# Side-chain swaps in a minibinder against a Faecalibacterium Tat signal protein

The target, a twin-arginine translocation (Tat) signal domain-containing protein from Faecalibacterium: MILSRRSFLKVAGLSAVAVAGASMFTGCNVNNLFSTGVVYSAKKGEDIDADLIEKLNKSNFANAVPGHSDLYSGKPNKCKEAVQNQLNGANLLSNIPGAKNVKVESAELSEKTNEKGEKVVENGKQVYVIKAVLVKN

The starting minibinder, 89 residues long: SEEERRMREDFEKKLKEMFERIKKNGRGVMFLDKDDMLIEIFAVEKDGKIYANINNLEDPDDKVSFGGLSLEQLEKIARTILEALLLLQ

This is the structural model for those sequences.
């Protein structure tokens, strides 16, 4: 087995298939199972590392707040609390560099849009995400 | 080596914590870091089966997903990832 840092999980995943007898998924978003997604941004003017924002937006855990999006509609304080709880969970603050230095300033449920500004629809339903704004601690 | 022994000990703690959270809350996560790689294993339980997203936070295009897992299969996957990380040159 040839291990490379660039394609590490593709190769290690093939070994895991053989060892565990498991099936790989493609194109399925596990995060949508009983979760509401999160999009993180830095408050304008805050000196927050862009690498941190990128990692938070790529973290499946940080992006998977428990519960269906209906729980968060029109409830920005509940959105803020849920995202902050998720960031505090499972030692995420210890494992993602810089995460200890930020907190959720505000959060609100919003319609998910793609890069063209079009509303994202999955299985005939509008997809919603919590847009979370971060500030330095 | 001492570094390898510490990494294996840390792995066992993290694996146990992830499994406890899956059993209690239906979802769990663990992180493995070595050199310039930060591997996130995120797992969700639905209808008695486990679905896992595994990605490298240092390279988001480097990812893999598994579905229909038992806890035993998830453990084997996580251990395979650890052993592969320990083999990197």

The binder's second helix lies along the target's largely nonpolar stretch from Leu3 to Ala20, while its four strands reach target residues including Phe25, Asn60 and Phe61. All structures and outcomes here come from computational predictions of the interface, not measurements. Each mutant is compared with the template, the best design so far.

## 1. F42M+K63R+T80V

Binder Phe42 rests on target Asn31, Asn60, Phe61 and Ala64, Lys63 grazes Leu9, and Thr80 meets Ser15 and Ala16. The mutant's predicted affinity sinks far below the template's. No reliable pose emerges, leaving the cause unclear.

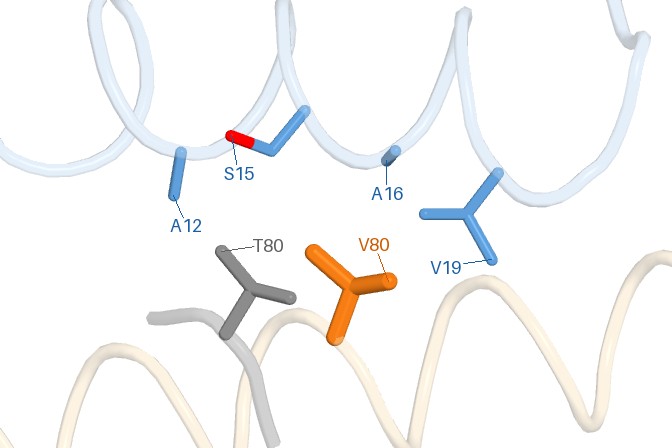
T80V near target Ser15, Ala16 and Val19, with the old side chain gray, the new one orange and target residues blue. The close-ups each come from a single predicted structure, whose polar contacts are dashed; the discussion ignores those that don't recur across predictions.

## 2. R27K+L57P+T80V

Binder Arg27 hydrogen-bonds to target Ser35 and the Ala64 backbone, Leu57 contacts Lys58, Ser59 and Ile96, and Thr80 covers Ser15 and Ala16. In predicted binding, the advantage goes to the template. The pose shifts and Val80 adds target Val19, but Lys27 and Pro57 find no lasting partners, which may outweigh that gain.

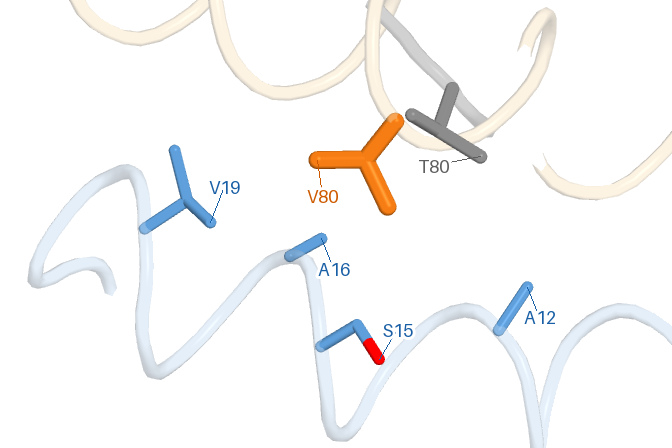
T80V beside target Ala12, Ser15, Ala16 and Val19.

## 3. D36S+Y51S+L85F

Binder Asp36 forms a salt bridge with target Arg5, Tyr51 lies against Phe25, Val30 and Leu33, and Leu85 meets Phe8. The modelled mutant engages the target far less strongly than the template. Phe85 keeps its contact, but Ser36 gives up the bridge and Ser51 disengages. Binder Arg27 also loses its hydrogen bonds, so the damage may be cumulative.

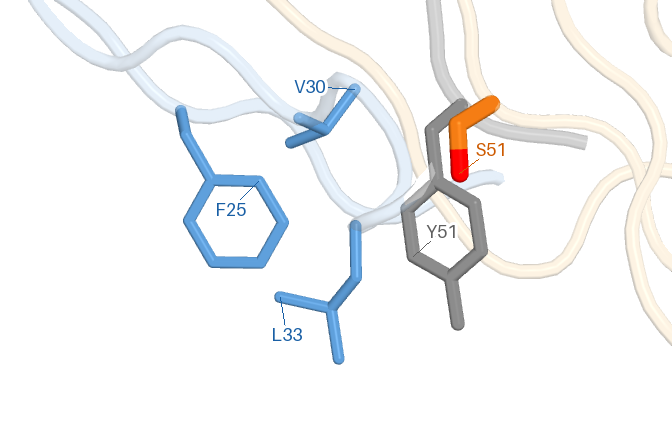
Y51S with target Phe25, Val30 and Leu33.

## 4. R27L+Y51A

On the binder's strands, Arg27 bonds to target Ser35 and Ala64, and Tyr51 covers Phe25, Val30 and Leu33. With these swaps, predicted affinity rises. The binder shifts, setting Leu27 against target Glu81 and Ala82, Ala51 against Pro66, and Leu38 against Leu92. Smaller nonpolar side chains may together let the sheet settle differently. This mutant becomes the template.

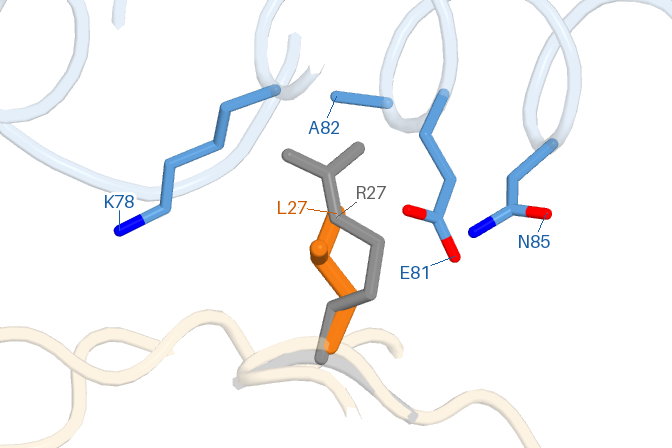
R27L near target Glu81 and Ala82, with the old binder overlaid on the new pose.

## 5. A52W+S65V+I77Y

Binder Ala52 skims target Pro66, Ser65 pairs with the Phe25 backbone and touches Phe34, and Ile77 sits on Ala16 and Ala20. We'd expect binding to be much weaker than the template's. Trp52 gains nothing, Val65 loses the backbone bond, and Tyr77 moves to target Leu14 and Val17. The added bulk may fit poorly.

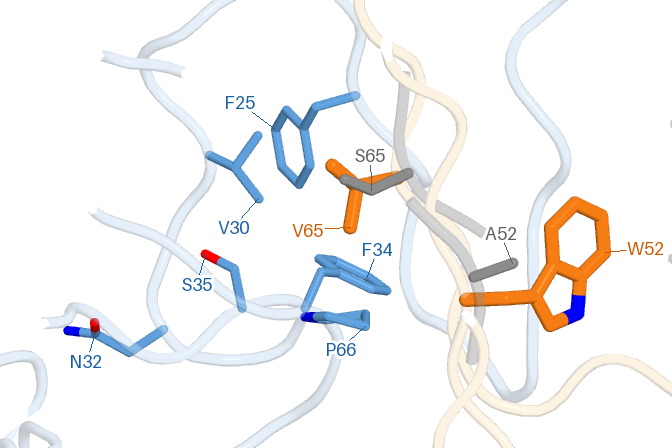
S65V and A52W near target Phe25, Phe34 and Pro66.

## 6. L27Q+N56S+K63N

Binder Leu27 contacts target Glu81 and Ala82, while Asn56 and Lys63 hydrogen-bond to the backbones of Arg5 and Asn60, respectively. Predicted affinity falls well below the template's. In a shifted pose, Gln27 bonds to target Gln86, but Ser56 and Asn63 lose their backbone bonds, perhaps because they are too short.

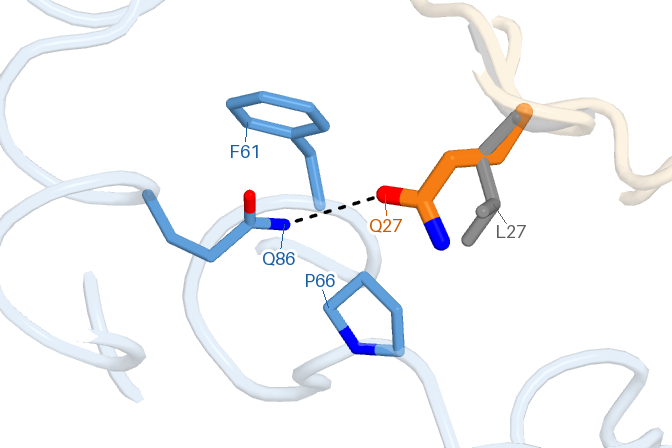
L27Q near target Phe61, Pro66 and Gln86, with the old binder overlaid on the new pose.

## 7. M37K+E40K+A84D

Binder Met37 touches target Arg5 and Phe8, Glu40 lies on Phe61, and Ala84 meets Phe8. The template holds a large advantage in predicted binding. The mutant docks differently, with both new lysines disengaged and Asp84 against target Phe8. Placing charges beside aromatic rings probably costs favorable hydration.

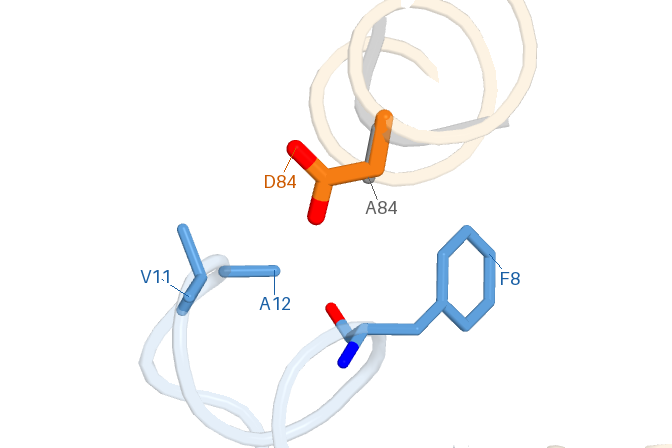
A84D near target Phe8, Val11 and Ala12, with the old binder overlaid on the new pose.

## 8. F31L+A52Q+N55Q

Binder Phe31 leans on target Leu92, Ala52 brushes Pro66, and Asn55 lies against Phe61. This mutant is predicted to engage far more weakly than the template. The pose shifts, Leu31 moves to target Asn95, Gln52 is unpartnered, and Gln55 leaves Phe61. Looser packing around Phe61 and Leu92 may be responsible.

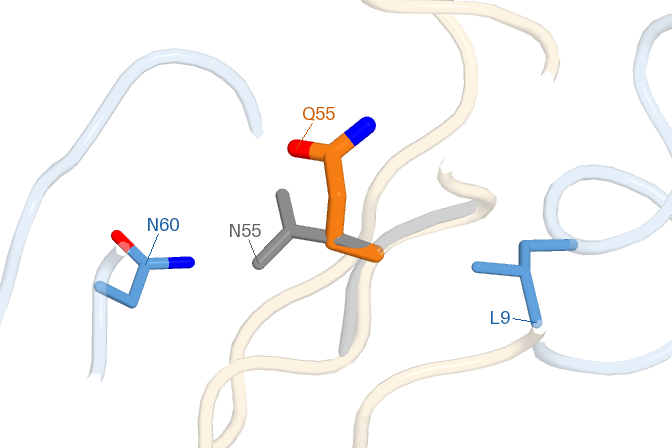
N55Q near target Leu9 and Asn60, with the old binder overlaid on the new pose.

## 9. E58S+K63Y+L87P

Binder Glu58 and Leu87 lightly touch target Arg5 and Leu3, respectively, and Lys63 bonds to the Asn60 backbone. With these swaps, computed affinity drops sharply. Tyr63 makes only glancing contacts, while Ser58 and Pro87 hold none. The lost bond may matter, and proline could disrupt the end of the binder's helix.

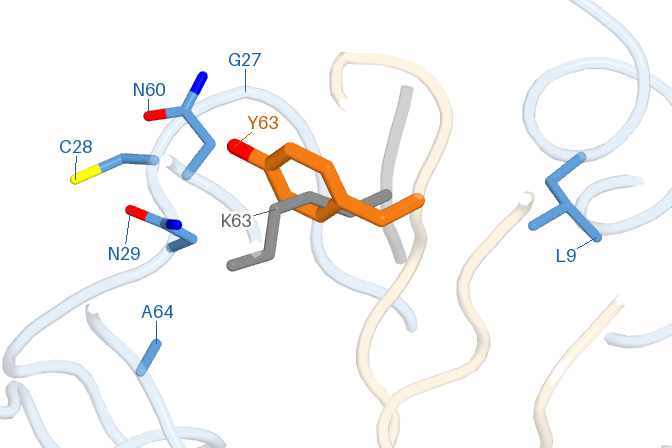
K63Y among target Leu9, Gly27, Cys28 and Asn60.

## 10. K46I+S65G+A84L

Binder Lys46 bonds to the target's Asp70 backbone and touches Leu71, Ser65 meets Phe25 and Phe34, and Ala84 contacts Phe8. We'd expect much weaker binding than the template's. Leu84 adds target Leu3 and Ala12, but Ile46 loses the hydrogen bond and Gly65 leaves Phe34. Glycine may also loosen its strand, masking any benefit from leucine.

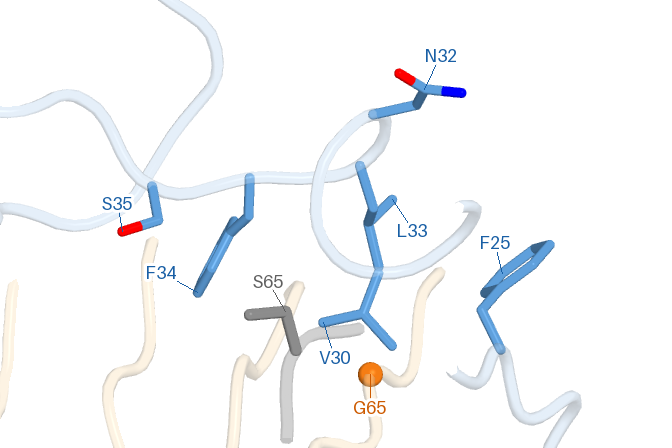
S65G near target Phe25, Phe34 and Ser35.

## 11. F66L+Q73N+A84W

Binder Phe66 rests on target Ala22 and Met24, Gln73 bonds to the Ala20 backbone, and Ala84 touches Phe8. Predicted affinity rises above the template's. Leu66 contacts target Val17 and Met24, and Asn73 keeps the bond. Trp84 spreads across Leu3, Phe8, Val11, Ala12 and Ser15, hydrogen-bonding to the serine. That broad coverage plausibly helps, though no swap is tested alone. This mutant becomes the template.

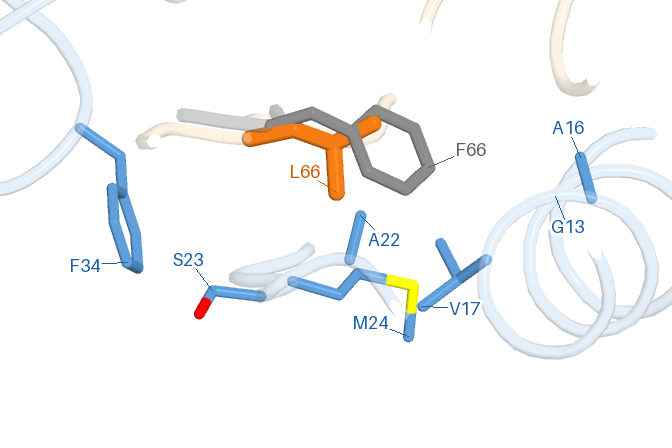
F66L near target Val17, Ala22 and Met24.

## 12. N73M+W84M

Binder Asn73 bonds to the target's Ala20 backbone, and Trp84 spans the patch from Leu3 to Ser15. Predicted binding favors the template by a wide margin. Met84 keeps the nonpolar partners but loses target Ser15, while Met73 only skims Ala20. Both hydrogen bonds vanish, suggesting that nonpolar contact alone is insufficient here.

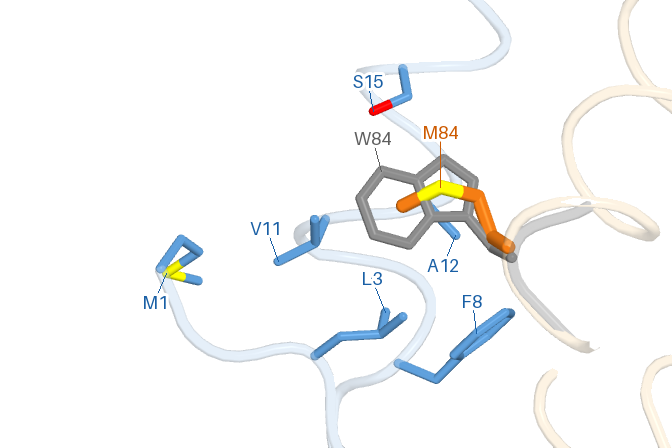
W84M against target Leu3, Phe8, Val11, Ala12 and Ser15.

## 13. D35P+D59A

The backbone of binder Asp35 hydrogen-bonds to target Arg5, and Asp59 forms a salt bridge with Arg6. The modelled mutant engages far less strongly than the template. Neither new residue holds a contact, and binder Glu58 loses its bridge to Arg5 too. Removing acids likely weakens the grip on the twin arginines.

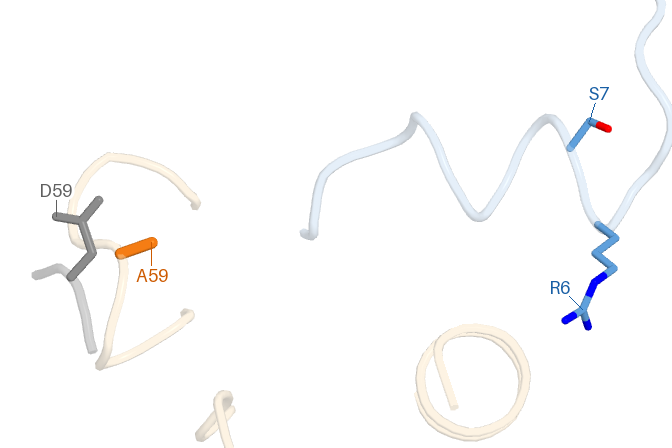
D59A beside target Arg6 and Ser7.

## 14. E58K+D59T

Binder Glu58 and Asp59 form salt bridges with target Arg5 and Arg6, respectively. With these swaps, predicted affinity falls steeply. Thr59 still touches Arg6, Lys58 merely brushes Leu93, and both bridges are gone. A loop turned from negative to positive probably suits the arginines poorly.

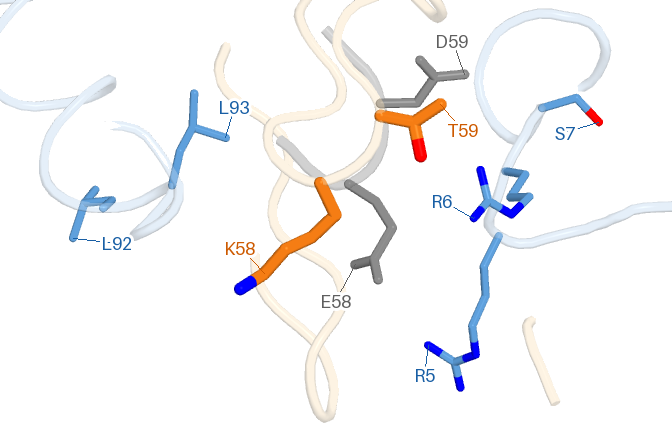
D59T and E58K near target Arg5, Arg6 and Leu93.

## 15. M37K+E45Q

Binder Met37 lies against target Arg5 and Phe8, and the Glu45 backbone bonds to Lys78. We'd expect binding to be far weaker than the template's. The pose is too uncertain to read contacts from. Lys37, also present in mutant 7, may be repelled by target Arg5, but it is never tested alone.

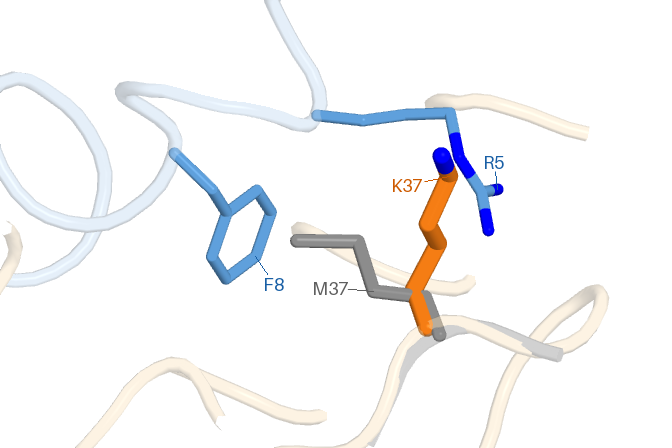
M37K near target Arg5 and Phe8, with the mutant overlaid on the template's pose.

## 16. K63Y+S65F+T80S

Binder Lys63 bonds to the target's Asn60 backbone, Ser65 touches Phe34 and bonds to Ser35, and Thr80 meets Ser15 and Ala16. Predicted affinity lands far below the template's. Phe65 reaches target Pro66 and Ser80 keeps only Ala16. The hydrogen bonds from binder positions 53, 63 and 65 disappear, and the added rings apparently cannot compensate.

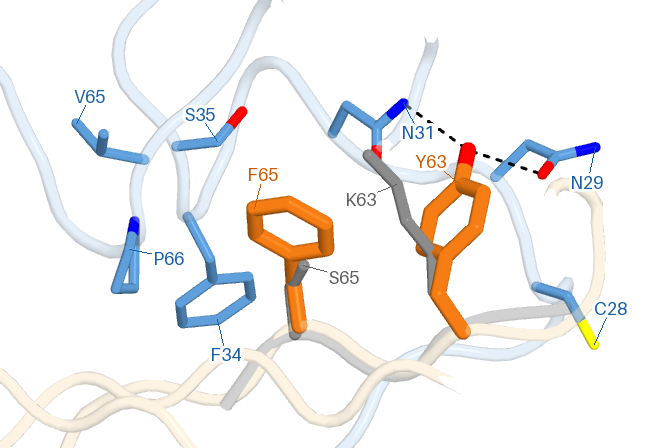
S65F and K63Y near target Asn29, Phe34, Ser35 and Pro66.

## What this target wants

The best design is mutant 11, carrying R27L+Y51A+F66L+Q73N+A84W: SEEERRMREDFEKKLKEMFERIKKNGLGVMFLDKDDMLIEIFAVEKDGKIAANINNLEDPDDKVSLGGLSLENLEKIARTILEWLLLLQ

Its modelled interface is confident, and its predicted binding is far better than the starting design's.

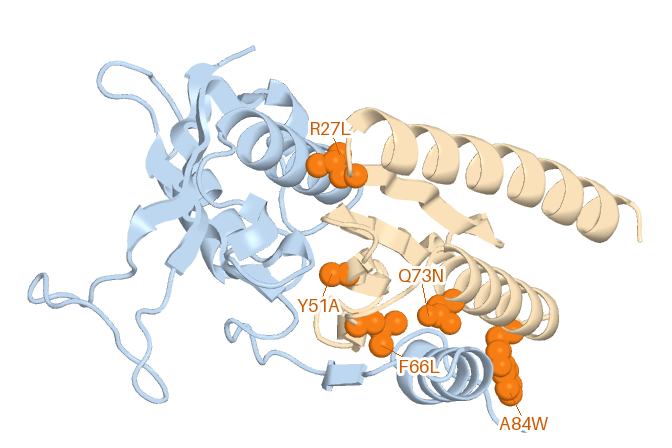
The final complex, with the target pale blue, the binder pale orange and side chains that differ from the start as orange spheres.

The predictions favor nonpolar cover for target Phe8, supplied by binder Met37, Ile39, Trp84, Leu85 and Leu88. At position 84, a large ring that also bonds to target Ser15 appears useful. On the sheet, they favor Leu27 with a small Ala51, Leu66 against target Val17 and Met24, and Phe31, Leu38 and Leu57 around target Leu92.

They also favor acids at binder positions 58 and 59, facing the twin arginines, and hydrogen bonds from Lys46, Asn56, Lys63, Ser65 and Asn73.

Designs fare worse with new charges near target Phe8, lysine near Arg5, proline at binder positions 35, 57 or 87, or replacements for Lys63 or Ser65. Every swap comes with others, so these preferences remain inferences about individual positions.